# Editing a nanobody against a DUF3572 family protein

The target was a DUF3572 family protein from Ahrensiaceae.

Target sequence: MTPLSHTAAEALALAGLARLAADDELLLRFCELTGILSNEMREAATQPNFLPGVLDFYLAHEPDLLDWARGDDFPPEHVMAARYALAPEDMAGMQ

Starting nanobody, numbered sequentially along the chain: DVQLVESGGGLVQPGGSLRLSCAASESLTDYDVMAWYRQGPGEQRELVAVISLEDLTKYADSVKGRFTISRDNAKNMVYLLMSNLRPEDTAVYYCNRVNSTPWGQGTQVTVSS

Backbone model:
């Protein structure tokens, strides 16, 4: 697996965000799990842990992850690679 | 499915500006995450800018403050405004949806004195 750049990982997370924003059920579940209200999403997106949180949402529920990866025709393992690229502080101890 | 045609490249001196355009064959919506990529001589293709819903944008560190991605969904257009160009910005520039595998021909940008 080729490592993703930080910006490529952000782009993948933004694609995941767009997908959940377009699906009322996914959006509702994301908001319930994160505590973010739907009218607060733009402000939440300025926070440094927001995009990693979008990726974590999919990583925590494999059927949604696999549906996304199949629908957009990319390998599902790219989501984990993007998660590592976005959270160097959280992953720094793993070296 | 969606065809994307890049244009607006050319030869420019260092410090100059160019605006690249990307015309889509189908309607673009706020849920389409669009990006510009580039591939320089002997280099791997790299993502330089992405635009998502609510016009949320992200940029590679190498272009921050110099490049601006934008779009006009009514015209099915995505743009990349490049300012203060440097020789290392020389590349073929491609527009695509994030995660899409078909690549267009791209548009050549050459920054040289």
């Amino acid at each position: 697996m080729t490592p993703l750049s930080h910006t490529a990982a952000e782009a993948l997370a933004l694609a995941g965000l767009a997908r959940l924003a377009a699906d009322d059920e996914l959006l509702l579940r994301f908001c319930e799990l994160t505590g973010i209200l739907s009218n607060e999403m733009r402000e939440a997106a300025t926070q440094p842990n927001f995009l990693p949180g979008v990726l974590d949402f999919y990583l925590a529920h494999e059927p949604d992850l696999l549906d996304w990866a199949r629908g957009d025709d990319f390998p599902p393992e790219h989501v984990m690679a993007a998660r590592y690229a976005l959270a160097p502080e959280d992953m720094a101890g793993m070296q | 499915d969606v065809q994307l045609v890049e244009s607006g490249g050319g030869l420019v001196q260092p410090g100059g500006s160019l605006r690249l355009s990307c015309a889509a064959s189908e309607s673009l919506t706020d849920y389409d995450v669009m990006a510009w990529y580039r591939q320089g001589p002997g280099e791997q293709r790299e993502l330089v800018a992405v635009i998502s819903l609510e016009d949320l944008t992200k940029y590679a560190d190498s272009v921050k403050g110099r490049f601006t991605i934008s779009r006009d969904n009514a015209k099915n257009m995505v743009y990349l405004l490049m300012s203060n160009l440097r020789p290392e910005d020389t590349a073929v520039y491609y527009c695509n949806r994030v995660n899409s595998t078909p690549w267009g021909q791209g548009t050549q940008v050459t920054v040289s004195s």

All structures and effects on binding were inferred from computational predictions rather than measured.

## Step 1: Tyr31Ala

The binder's Tyr31, in CDR1, rested against the target's Ala21 and Ala22. The Tyr31Ala variant showed poorer predicted binding and was dropped. Alanine only grazed the target's Ala18, so it was probably too short to cover this alanine patch.

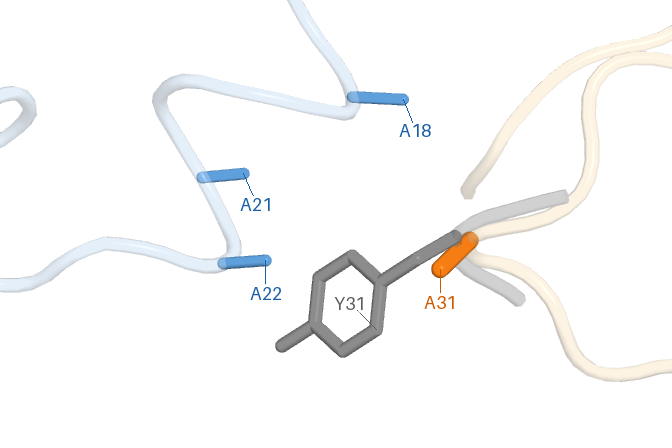
Tyr31Ala, with the old side chain in gray, the new one in orange and the target's Ala18, Ala21 and Ala22 in blue. Each close-up shows one of several predicted models, with close polar atoms joined by dashes; the text follows the consensus of the predictions, so the two can differ.

## Step 2: Ser52Ala

Ser52, in the binder's CDR2, lay against the target's Leu14. Here's what Ser52Ala did to this binder: it raised predicted affinity, and the edit was carried forward. Alanine touched the same leucine. Losing the hydroxyl may have spared the cost of burying a polar group against a greasy side chain.

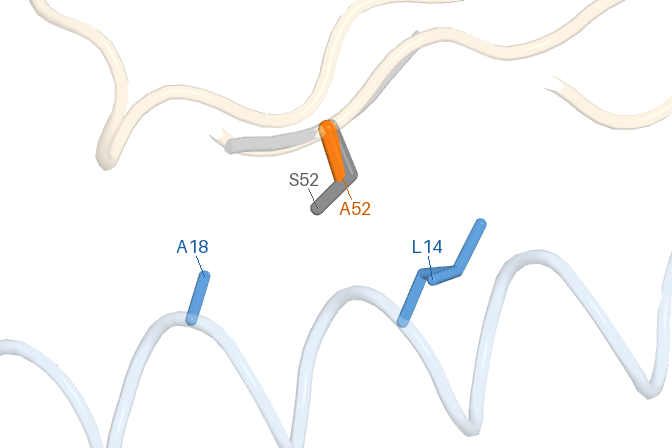
Ser52Ala beside the target's Leu14 and Ala18.

## Step 3: Tyr31Phe

This edit removed the hydroxyl from the binder's Tyr31, which touched the target's Ala21 and Ala22. The variant was predicted to engage the target about as strongly as the best design so far did, so tyrosine stayed. Phenylalanine kept both contacts, suggesting that the hydroxyl added little.

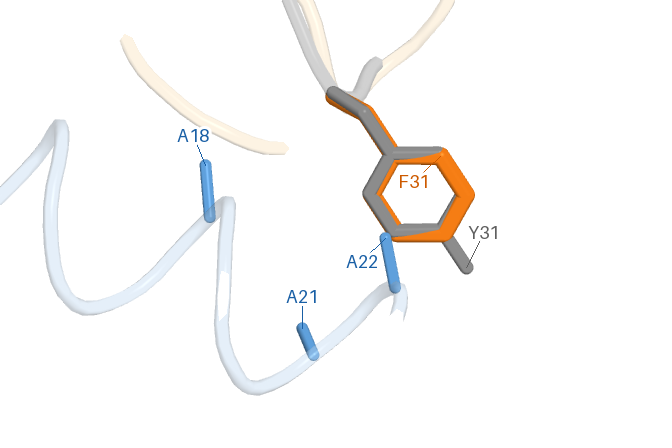
Tyr31Phe with the target's Ala18, Ala21 and Ala22.

## Step 4: Glu54Trp

Glu54, in the binder's CDR2, formed a salt bridge with the target's Arg42. The Glu54Trp variant showed better predicted binding, and the edit joined Ser52Ala in the best design so far.

Tryptophan settled against the target's Leu17, Met41, Arg42 and Ala45, while the binder's Tyr31 gained a contact with the target's Ala18. Covering this largely nonpolar surface with a broad ring system probably outweighed the lost salt bridge.

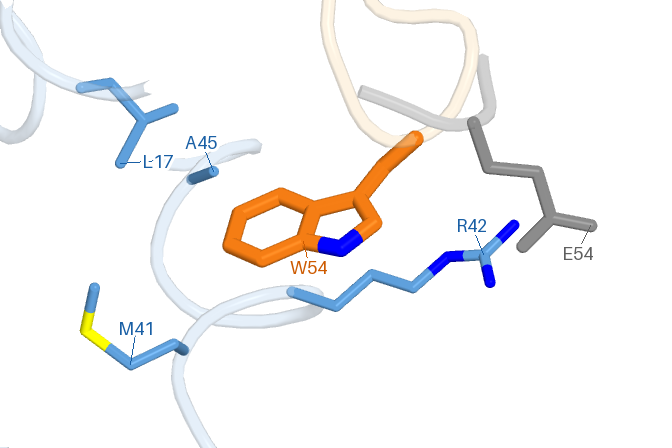
Glu54Trp among the target's Leu17, Met41, Arg42 and Ala45.

## Step 5: Ala52Arg

The binder's Ala52 sat against the target's Leu14. Here's what Ala52Arg did: it sharply lowered predicted affinity, and alanine stayed. The variant could not be placed reliably on the target, so its contacts were unknown. A long, charged side chain probably did not fit where a methyl group had been.

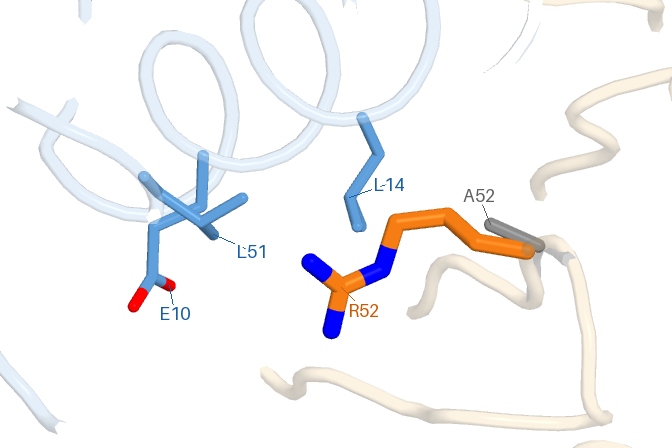
Ala52Arg laid onto the earlier design's pose, with the target's Glu10, Leu14 and Leu51.

## Step 6: Trp54Leu

Leucine replaced the binder's Trp54, which spanned the target's Leu17, Met41, Arg42 and Ala45. The variant was predicted to engage the target less strongly than the best design so far did, and was set aside.

Leucine kept Met41 and Arg42, with a backbone hydrogen bond to the latter, but missed the other two. The binder's Tyr31 and Val33 also lost the target's Ala18 and Ala15, respectively. Being hydrophobic was apparently not enough without tryptophan's breadth.

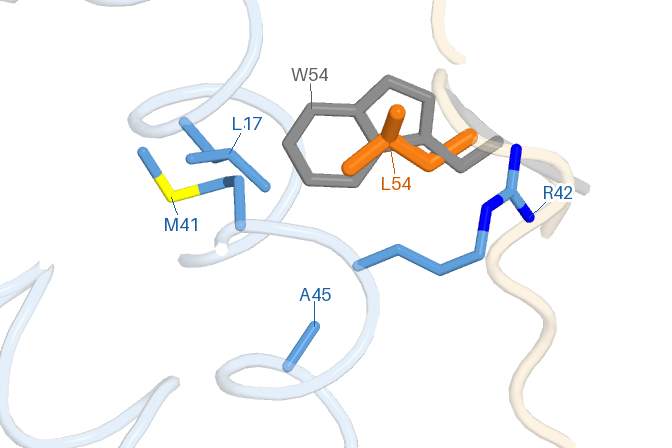
Trp54Leu with the target's Leu17, Met41, Arg42 and Ala45.

## Step 7: Tyr59Thr

Tyr59, in the binder's CDR2, made a backbone hydrogen bond to the target's Thr7. The Tyr59Thr variant showed essentially unchanged predicted binding and was not adopted. Threonine only brushed Thr7, which suggested that the original contact contributed little.

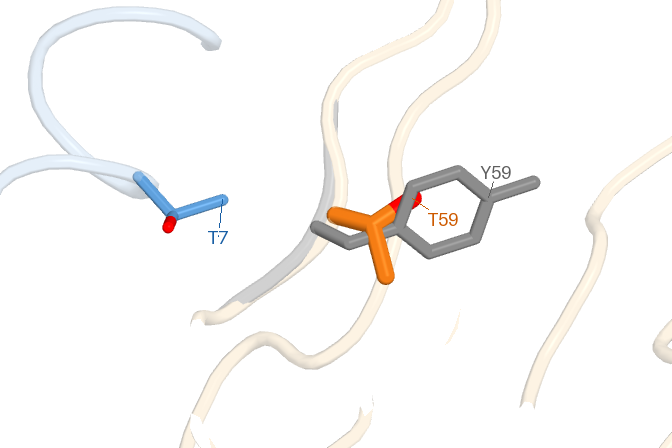
Tyr59Thr next to the target's Thr7.

## Step 8: Lys58Tyr

Lys58, in the binder's CDR2, leaned on the target's Glu10 and formed a salt bridge with it. Here's what Lys58Tyr did: it lowered predicted affinity, so lysine stayed.

Tyrosine touched the target's Glu10, Leu14 and Leu51, but the salt bridge was gone, and the binder's Val33 lost the target's Ala15. Unlike at position 54, the charge pair seemed to be worth more than added aromatic packing.

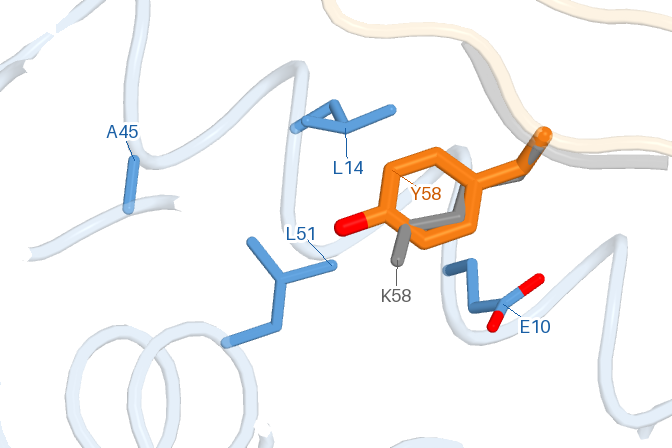
Lys58Tyr with the target's Glu10, Leu14, Ala45 and Leu51.

## Step 9: Ala52Ile

Isoleucine replaced the binder's Ala52, which faced the target's Leu14. The variant was predicted to engage the target far less strongly than the best design so far did, and was discarded. No trustworthy arrangement of the complex emerged. Since both nonpolar isoleucine and charged arginine fared badly, bulk was the likely shared problem.

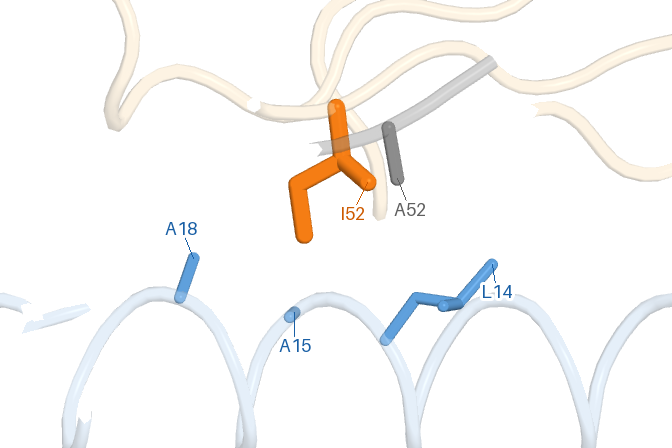
Ala52Ile with the target's Leu14, Ala15 and Ala18.

## Step 10: Tyr31Phe

This edit returned with Trp54 in the binder, where Tyr31 now touched the target's Ala18, Ala21 and Ala22. The Tyr31Phe variant showed roughly unchanged predicted binding, and tyrosine remained. Phenylalanine held on to Ala21 and Ala22 but not Ala18, so covering part of the patch appeared sufficient.

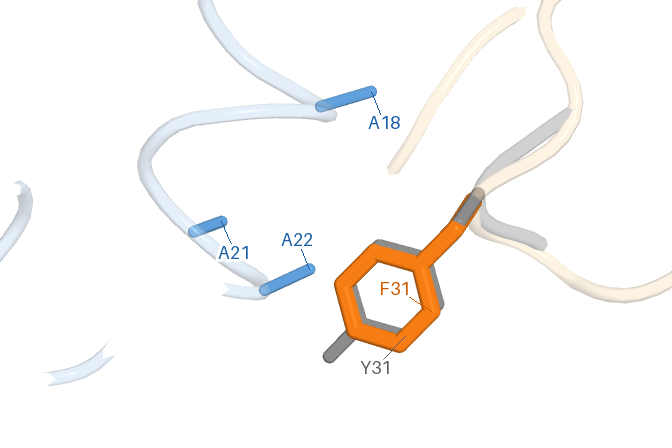
Tyr31Phe near the target's Ala18, Ala21 and Ala22.

## Step 11: Tyr59Gln

The binder's Tyr59 still had its backbone hydrogen bond to the target's Thr7. Here's what Tyr59Gln did: it left predicted affinity about the same, and it was not kept. Like threonine, glutamine scarcely reached Thr7, again suggesting a minor role for this position.

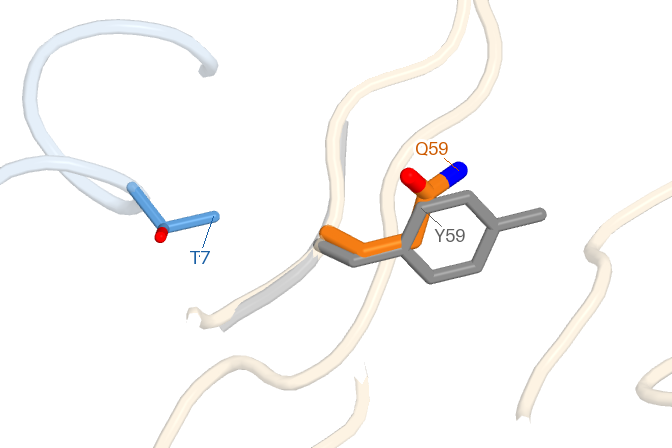
Tyr59Gln beside the target's Thr7.

## Step 12: Asn99Ser

Asn99, in the binder's CDR3, touched Phe74 in a target loop. The Asn99Ser variant was predicted to engage the target about as strongly as the best design so far did, so asparagine stayed. Serine still met Phe74, implying that the amide was not needed.

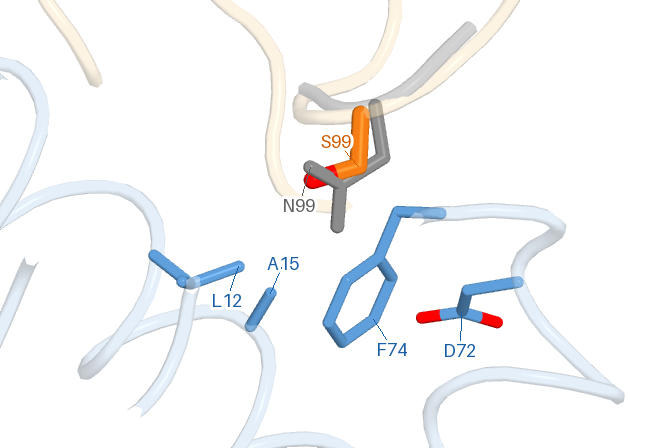
Asn99Ser with the target's Leu12, Ala15, Asp72 and Phe74.

## Step 13: Tyr31Leu

The binder's Tyr31 covered the target's Ala18, Ala21 and Ala22. The Tyr31Leu variant showed much the same predicted binding and was not carried forward. Leucine packed only against Ala18. Together with the earlier alanine and phenylalanine edits, this suggested that the position needed some nonpolar bulk, though not necessarily a ring.

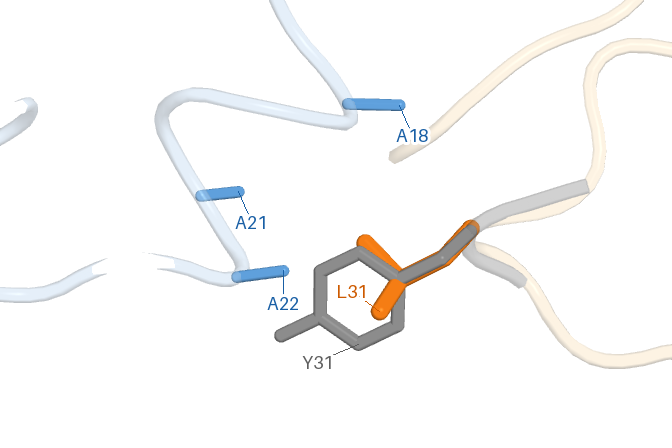
Tyr31Leu with the target's Ala18, Ala21 and Ala22.

## Step 14: Leu56Ala

Leu56, in the binder's CDR2, contacted the target's Leu14 and Ala45. Here's what Leu56Ala did: it lowered predicted affinity, and leucine was retained.

Alanine made only a glancing contact with Leu14. The binder's Val50 also lost that residue, and its Trp54 lost the target's Leu17. Leu56 probably both filled space at the interface and supported its neighbours' packing.

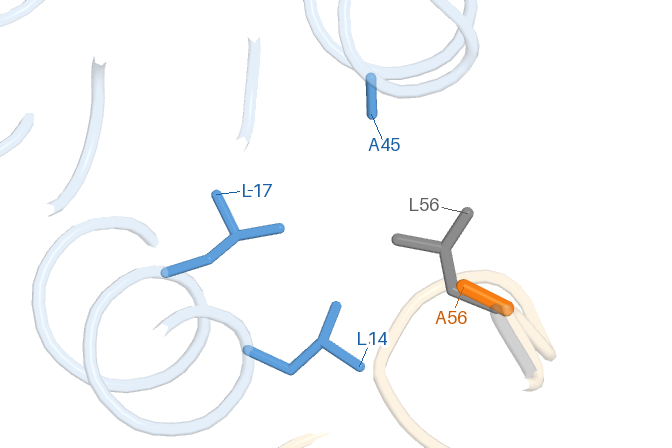
Leu56Ala with the target's Leu14, Leu17 and Ala45.

## Step 15: Asn99Phe

Phenylalanine replaced the binder's Asn99, which lay against the target's Phe74. The variant was predicted to engage the target about as strongly as the best design so far did, and was not adopted. The ring contacted the target's Leu12 instead, perhaps trading one modest contact for another.

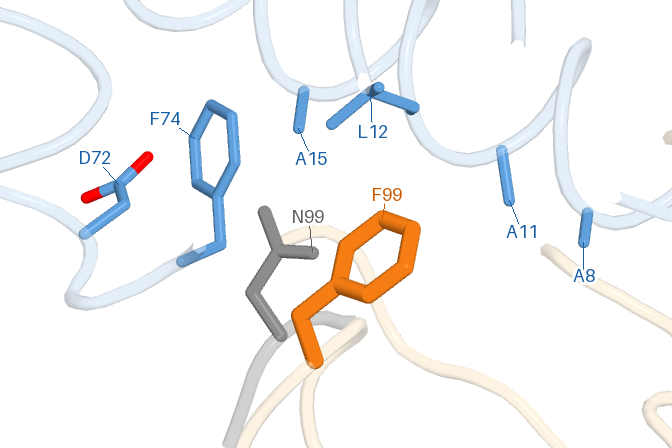
Asn99Phe with target residues including Leu12, Ala15 and Phe74.

## Step 16: Val33Ile

Val33, in the binder's CDR1, sat on the target's Leu14 and Ala15. The Val33Ile variant showed poorer predicted binding, so valine stayed.

Isoleucine kept both contacts and added the target's Ala18. The binder's framework residue Leu47 gained the target's Ala8, but the binder's Val50 lost the target's Leu14. The extra carbon may have nudged a snug interface out of its preferred fit.

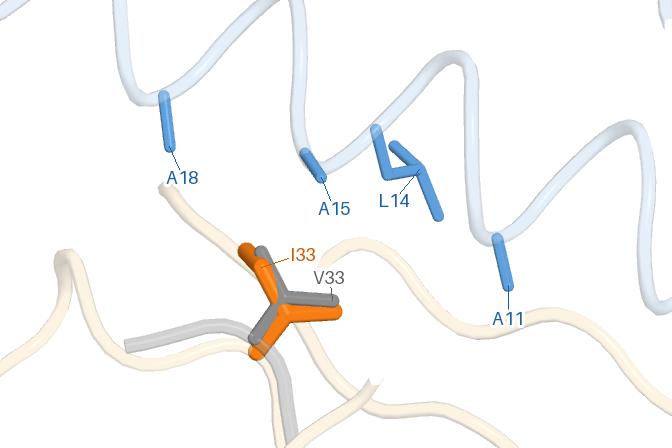
Val33Ile with the target's Ala11, Leu14, Ala15 and Ala18.

## The final design

The best design overall was Ser52Ala + Glu54Trp. It was predicted to bind far better than the starting nanobody, and its interface was modelled with confidence.

Final sequence: DVQLVESGGGLVQPGGSLRLSCAASESLTDYDVMAWYRQGPGEQRELVAVIALWDLTKYADSVKGRFTISRDNAKNMVYLLMSNLRPEDTAVYYCNRVNSTPWGQGTQVTVSS

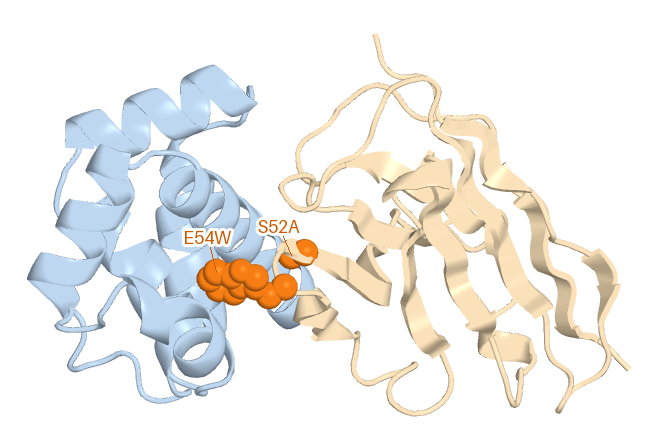
The final complex, with the target in pale blue, the binder in pale orange and the side chains of Ser52Ala + Glu54Trp as orange spheres.

## What this target wants from a binder

The predictions favored close, mostly nonpolar packing on the target's helices, led by CDR2. Around the target's Leu14, they preferred a tiny nonpolar alanine at binder position 52, a larger leucine at 56 and a compact valine at 33. They also favored a broad tryptophan at 54, across the target's Leu17, Met41, Arg42 and Ala45, and a positively charged lysine at 58, paired with the target's Glu10.

Binder position 31 accepted tyrosine, phenylalanine or leucine over the alanine patch, while 59 and 99 tolerated each replacement tried. The binder's Leu47, Val50 and Val98 also touched the target but were never edited, so their preferences remained unknown.

The changes to avoid, by these predictions, were bulk at 52 above all, followed by shrinking 54 or 56, cutting 31 down to alanine, enlarging 33, and trading the charge at 58 for a ring.